The target was an HTH iclR-type domain-containing protein from an Actinomycetota bacterium.

Target sequence: MSRGHGRNQRRAVELLAADERAREEGLPPAALRRALGLDRSNARRLVRSLIARGDLEWATDAETGAPHVKLTFWTCLRVVMQRERYRDEPEPVKRYP

Starting minibinder: SSKYKVLLILILKGYEFVLVLDEEKDKYLLLMRRVGKKGKEIPLPEGYDYTVLSFPSPKKASEEEEEEFIKLIKEYIEEVVEQLQ

Here is the predicted structure of the unmutated complex.
């Protein structure tokens, strides 16, 4: 068992929750792999384990049809709540017109 | 014409939270403001000062999933309010 597997699972979830676009669209698997510094075999294994665990799901790019991975609804909610709980001050709200 | 479905309104310790589904963008927003003296018809979303949470909604959710989601949001609001004290 890789000693870095749990760390990479957390890093993957954090990357996919990093901003509104990543949460809405997810990332191509290759982009996630590159960001984590993993080879293809280890990245595939990581994604498969996260899907099996219920943290990730497959999605498709609306324009190209290309596969993306993204957080499931419950994982996204949990991670976003955790990030907001630990902020020192609230993020400024974009005021709508 | 409203594009927002209101799922929860909660006033707690001087703060008003509203949970909405933006049906146009398919995302949930948890909005917050300090309660005014006569806040009746507060415009969505511009009448609120903070977006506490913003995240995509699933395409479909059962009634049971929505109820569980709302329960978790209520618990989260209680935590946020405690930190604002």
């Amino acid at each position: 068992m890789s000693r870095g597997h749990g760390r990479n699972q957390r890093r993957a979830v954090e990357l996919l929750a990093a901003d509104e676009r990543a949460r809405e669209e997810g990332l191509p698997p290759a982009a996630l792999r590159r960001a984590l510094g993993l080879d293809r075999s280890n990245a595939r294994r990581l994604v498969r384990s996260l899907i099996a665990r219920g943290d990730l799901e497959w999605a498709t790019d609306a324009e190209t049809g290309a596969p993306h991975v993204k957080l499931t609804f419950w994982t996204c909610l949990r991670v976003v709540m955790q990030r907001e709980r630990y902020r020192d001050e609230p993020e400024p709200v974009k005021r709508y017109p | 014409s409203s594009k927002y479905k209101v799922l929860l309104i909660l006033i707690l310790k001087g703060y008003e939270f509203v949970l909405v589904l933006d049906e146009e963008k398919d995302k949930y927003l948890l909005l917050m403001r300090r309660v005014g003296k006569k806040g009746k018809e507060i415009p969505l979303p511009e009448g609120y000062d903070y977006t506490v949470l913003s995240f995509p909604s699933p395409k479909k959710a059962s009634e049971e999933e929505e109820e569980e989601f709302i329960k978790l949001i209520k618990e989260y609001i209680e935590e946020v309010v405690e930190q604002l004290q």

All structures and binding changes described here were computed predictions, not measurements.

## Variant 1: position 28

Tyr28 to Leu, in the binder's third strand, was predicted to be unfavorable for binding. Neither this variant nor the starting design was placed reliably on the target, so no contact could explain the result. The starting design remained the template, the best design so far, on which each new swap was made.

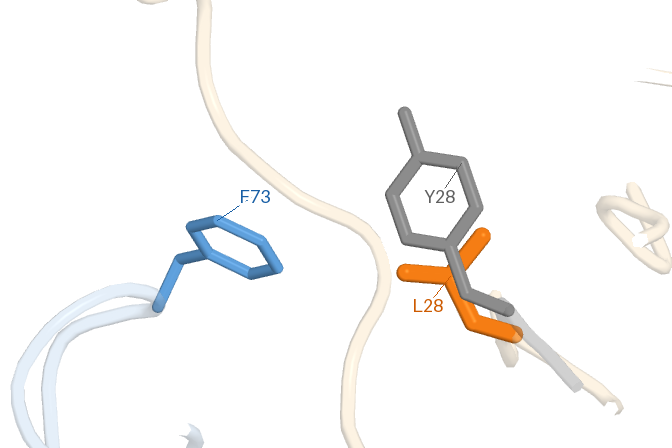
Tyr28 to Leu near the target's Phe73, with the old side chain gray, the new one orange and target residues blue. Each close-up shows one of several predicted models, with close polar atoms joined by dashes; the text goes by what most predictions agree on, which may be fewer bonds.

## Variant 2: positions 49 and 50

Asp49 to Ser with Tyr50 to Phe seemed, in the prediction, to hurt binding. The swaps removed a charge and a hydroxyl from the fourth strand. Placement remained uncertain, so neither could be singled out, and both were dropped.

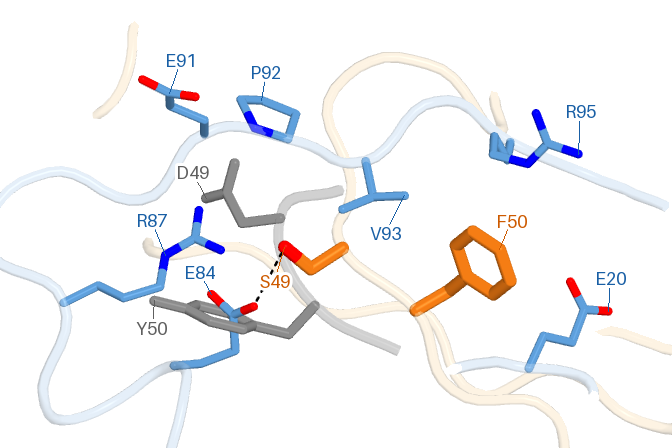
Asp49 to Ser and Tyr50 to Phe near the target's Glu91, Pro92, Val93 and Arg95, with the old binder laid onto the new pose.

## Variant 3: position 83

Gln83 to Met, set against the template, left the predicted advantage with the template. It traded a polar amide for a hydrophobic side chain near the end of the binder's helix, but neither design had dependable contacts to interpret.

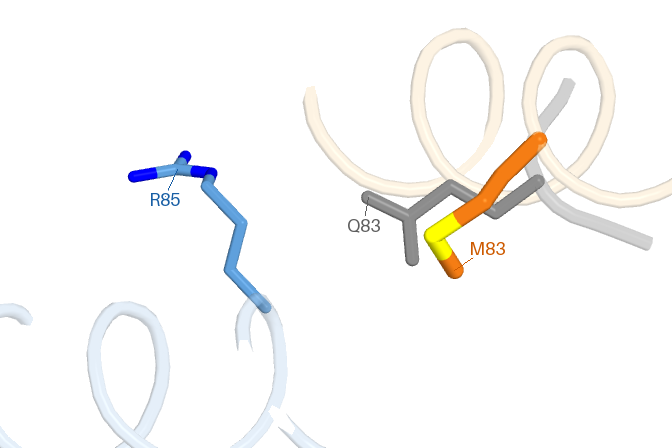
Gln83 to Met beside the target's Arg85.

## Variant 4: position 72

Applied to this binder, Leu72 to Trp was predicted to be detrimental to binding. The larger ring on the helix did not settle the binder onto the target, and the cause of the decline was unclear. Leu72 stayed.

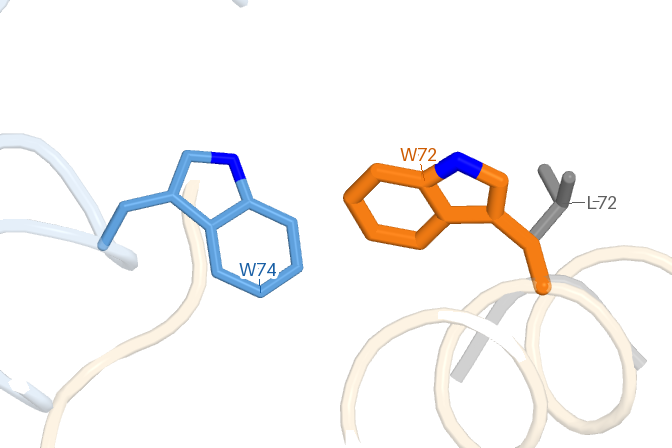
Leu72 to Trp near the target's Trp74, with the old binder laid onto the new pose.

## Variant 5: position 76

With Tyr76 to Phe, the modelled interaction was greatly reinforced. The template had lacked a well-defined binding mode; now the binder docked, with Phe76 on its helix lying against the target's Met81 and Glu84. Only a hydroxyl had been removed, which suggested that this site suited a nonpolar ring and had little room or no good partner for a polar tip. This variant became the template.

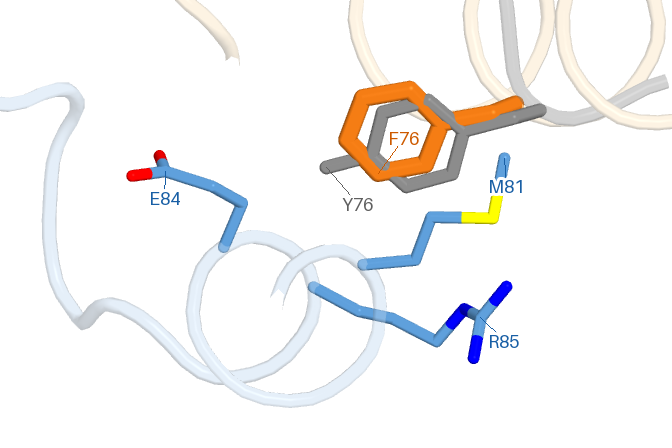
Tyr76 to Phe among the target's Met81, Glu84 and Arg85.

## Variant 6: positions 58 and 83

Pro58 to Tyr with Gln83 to Lys appeared favorable to predicted binding. In a binder loop, Pro58 had touched the target's Phe73, and Tyr58 reached Trp74 as well. Gln83 had hydrogen-bonded to the backbone of the target's Arg85, and Lys83 extended this to Glu84 and Arg87. Lysine's amine is well suited to the free carbonyls at the end of a helix, which this part of the target presented.

The binder's Leu29 and Pro45 lost contact with the target's Tyr96. Either swap could have supplied the net gain, and both were carried forward.

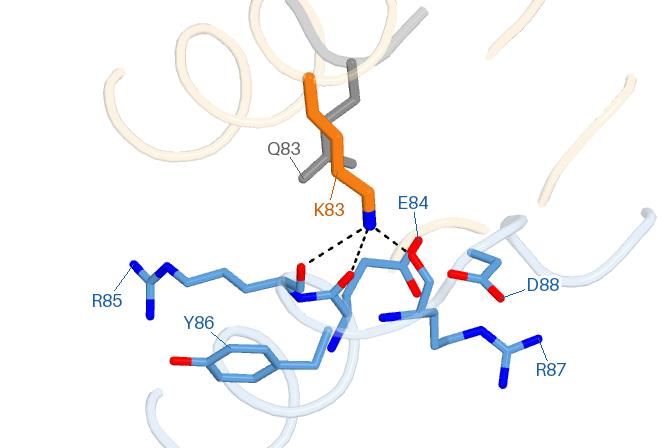
Gln83 to Lys beside the target's Glu84, Arg85 and Arg87.

## Variant 7: position 65

Glu65 to Arg was strongly unfavorable for predicted binding. Glu65, on the binder's helix, had rested against the target's Trp74, and with arginine the binder could no longer be placed with confidence. Reversing the charge may have been costly against an arginine-rich target, though the contacts did not establish this. Glu65 was kept.

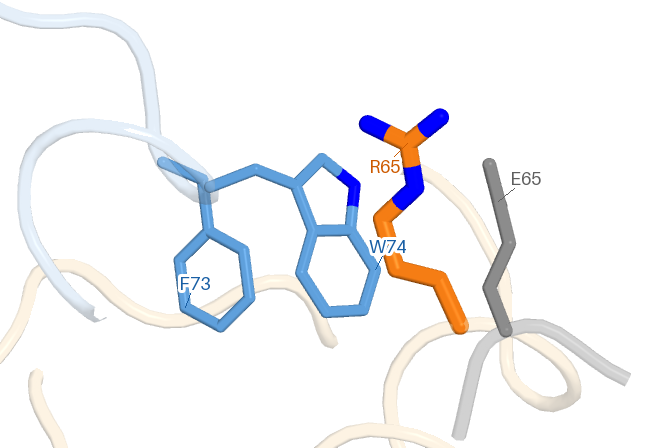
Glu65 to Arg near the target's Phe73 and Trp74, with the variant laid onto the earlier pose.

## Variant 8: position 56

Pro56 to Tyr seemed to hurt modelled binding badly. At the end of the binder's fourth strand, Pro56 had nestled against the target's Arg23 and Glu24. Tyrosine left no reliable docking, perhaps because it replaced a compact, backbone-restraining ring with a much larger side chain. The template was unchanged.

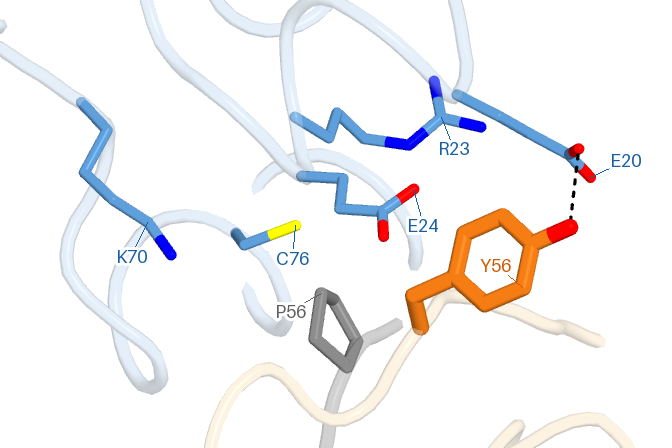
Pro56 to Tyr near the target's Glu20, Arg23 and Glu24.

## Variant 9: position 56

Pro56 to Glu, compared with the template, gave the template a large predicted advantage. Glutamate might have paired with the target's Arg23, but it also brought a like charge toward Glu24, and the docking again became uncertain. That an aromatic and an acid both fared poorly pointed to proline's own shape or rigidity.

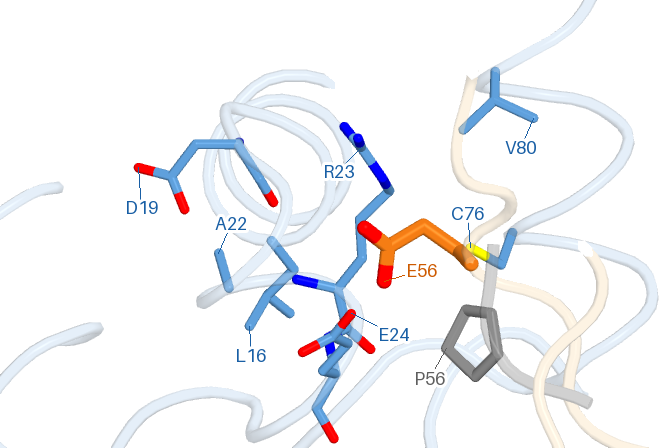
Pro56 to Glu near the target's Arg23 and Glu24, with the variant laid onto the earlier pose.

## Variant 10: position 58

Tyr58 to Met was predicted to be beneficial for binding the target. Methionine lay on the same target rings, Phe73 and Trp74, and its flexible, nonpolar chain may have fitted them more easily.

The visible changes were farther away, along the target's C-terminal tail. The binder's Met32 met Pro92, its Arg34 formed a salt bridge with Glu91, and its Pro45 met Arg95. Meanwhile, backbone hydrogen bonds from the binder's Asp49 to Val93 and from its Thr51 to Glu91 were lost, as was its Tyr50 contact with Pro90. How the swap led to this rearrangement was unclear. The variant became the template.

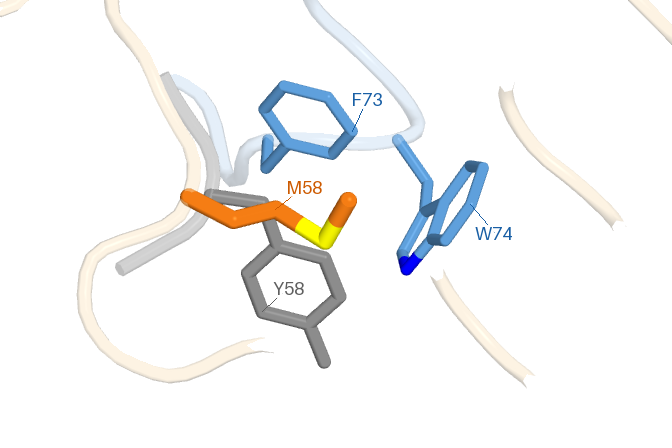
Tyr58 to Met against the target's Phe73 and Trp74.

## Variant 11: positions 34 and 65

With Arg34 to Glu and Glu65 to Leu, the computed interaction was severely undermined. Arg34, in the third strand, had paired with the target's Glu91, whereas Glu34 found no lasting partner. Leu65 still touched the target's Trp74. The binder shifted, and its Met32, Pro45 and Asp49 lost their holds on the tail. Repulsion from Glu91 was a plausible cause, but the swaps were not tested separately, and neither was kept.

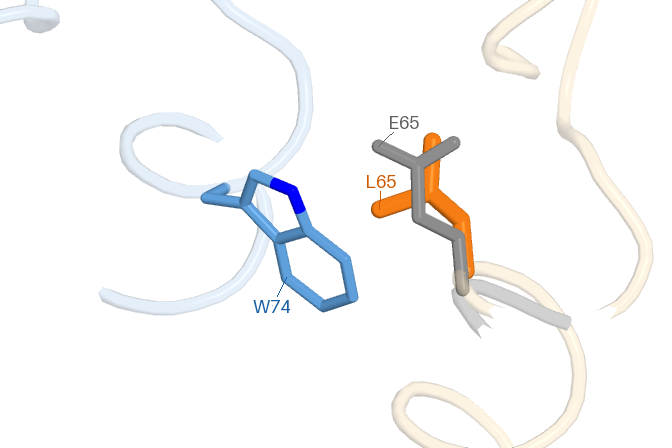
Glu65 to Leu against the target's Trp74.

## Variant 12: positions 55 and 68

Phe55 to Gln with Glu68 to Gln appeared highly unfavorable to predicted binding. From the fourth strand, Phe55 had covered a hydrophobic patch formed by the target's Phe73, Leu77 and Val80, while Glu68 on the helix had leaned on the target's Trp74. The variant had no dependable placement. Putting a polar amide on that patch was the likelier problem, although Gln68 could have contributed. Both were discarded.

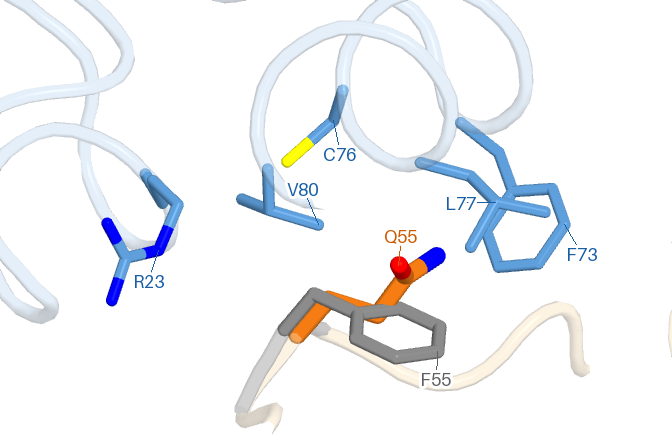
Phe55 to Gln near the target's Phe73, Leu77 and Val80, with the variant laid onto the earlier pose.

## Variant 13: positions 56 and 76

Pro56 to Ser with Phe76 to Tyr was very unfavorable for modelled binding. Pro56 had touched the target's Arg23, and Phe76 its Met81, Glu84 and Arg85; the variant no longer docked convincingly. Earlier results made both swaps suspect, so this was no separate test of a small residue at 56. The template stood.

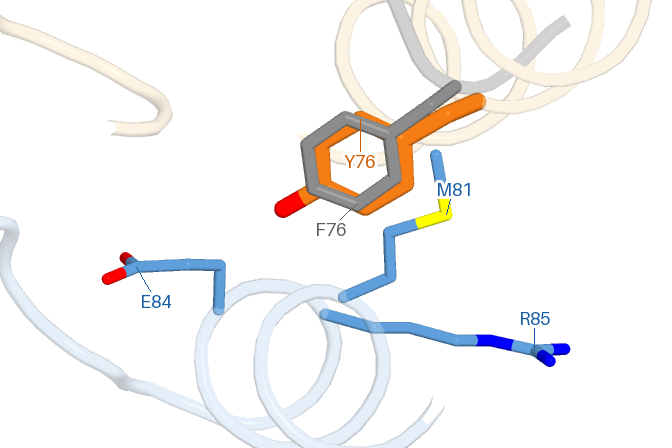
Phe76 to Tyr among the target's Met81, Glu84 and Arg85.

## Variant 14: position 83

Lys83 to Tyr seemed to hurt binding in the prediction. Lys83 had hydrogen-bonded to the target's backbone at Arg85 and Arg87. Tyr83 instead packed against the target's Tyr86 and hydrogen-bonded to its backbone and to Asp88.

The binder's Pro45, Asp49 and Tyr50 found new tail contacts, but those with the target's Glu91, Pro92 and Arg95 made by Arg34, Met32 and Pro45 disappeared. The new interactions apparently did not make up for the old ones, and Lys83 stayed.

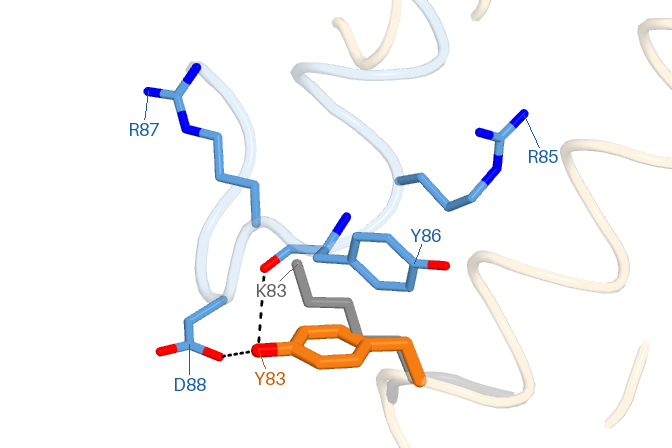
Lys83 to Tyr near the target's Arg85, Tyr86, Arg87 and Asp88, with the old binder laid onto the new pose.

## Variant 15: positions 45 and 58

Pro45 to Val with Met58 to Lys put the template far ahead in predicted binding. Both swaps were in binder loops. Val45 lost proline's contact with the target's Arg95, and the backbone bond from the binder's Asp49 to Arg95 went too. Lys58 kept the target's Phe73 but lost Trp74. Separate parts of the interface thus suffered together, so neither swap could take the blame alone, and neither was retained.

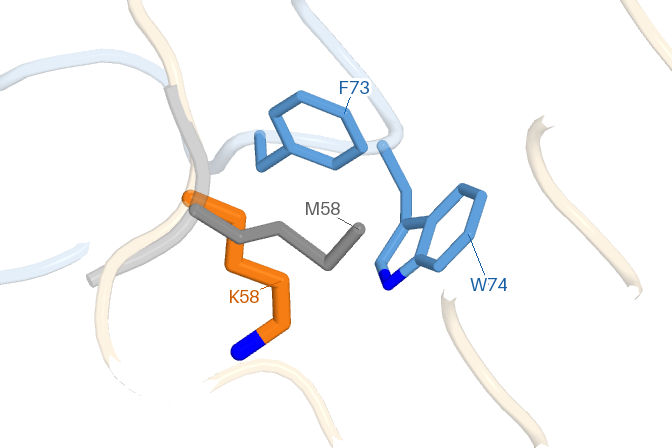
Met58 to Lys near the target's Phe73 and Trp74.

## Variant 16: position 56

Pro56 to Ile was predicted to be highly detrimental to binding. The template's contact with the target's Arg23 gave way to an uncertain placement. Since a hydrophobic replacement fared as poorly as tyrosine and glutamate, proline's compact ring or backbone constraint probably mattered more than its nonpolar character. Pro56 was kept.

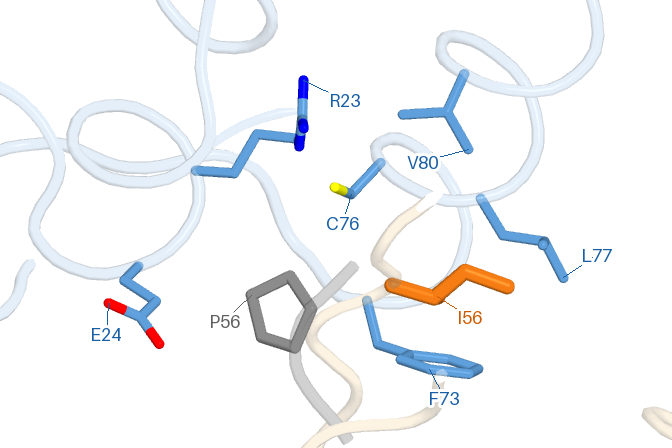
Pro56 to Ile near the target's Arg23, Glu24 and Phe73, with the variant laid onto the earlier pose.

## Variant 17: position 49

With Asp49 to Tyr, the predicted interaction was undermined. The backbone hydrogen bond at this fourth-strand position moved from the target's Arg95 to Lys94. Tyr49 packed against the target's Tyr96, as did the binder's Tyr4, Leu29 and Leu31. However, the tail contacts of the binder's Met32, Arg34 and Pro45 were lost, as with Tyr83. The added aromatic packing seemed to draw the tail into a less favorable alignment, and the swap was dropped.

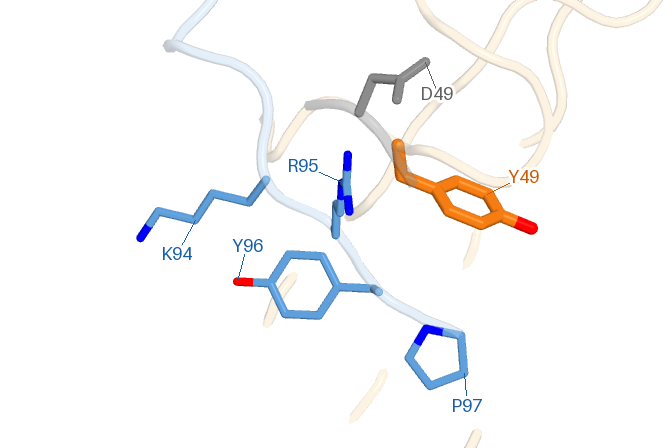
Asp49 to Tyr near the target's Lys94, Arg95 and Tyr96.

## The final design and what the target favored

The best design was variant 10, which differed from the start by Pro58 to Met, Tyr76 to Phe and Gln83 to Lys. It was predicted to bind far better than the start, with a confidently modelled interface.

Final sequence: SSKYKVLLILILKGYEFVLVLDEEKDKYLLLMRRVGKKGKEIPLPEGYDYTVLSFPSMKKASEEEEEEFIKLIKEFIEEVVEKLQ

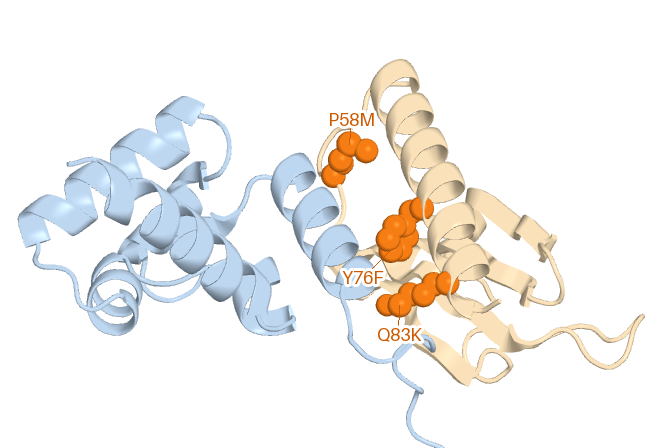
The final complex, with the target pale blue, the binder pale orange and the side chains that differ from the start as orange spheres.

The predictions favored nonpolar cover for the target's helical face from Phe73 to Met81, supplied by the binder's Leu53, Phe55, Met58, Phe69 and Leu72. The clearest gain came from phenylalanine in place of tyrosine at binder position 76, against the target's Met81, Glu84 and Arg85. They also favored proline at 56 beside the target's Arg23, glutamate over arginine at 65, and lysine over tyrosine at 83 for the backbone at the end of the target's helix.

The preferred design paired its fourth strand with the target's tail, Asp49 to Arg95 and Thr51 to Val93, backed by a salt bridge from the binder's Arg34 to Glu91. The predictions argued against replacing Pro56 and against tyrosine at 49 or 83, where new contacts displaced that arrangement of the tail. Less firmly, because they were tested only in pairs, they argued against an acid at 34, a polar residue at 55 and lysine at 58.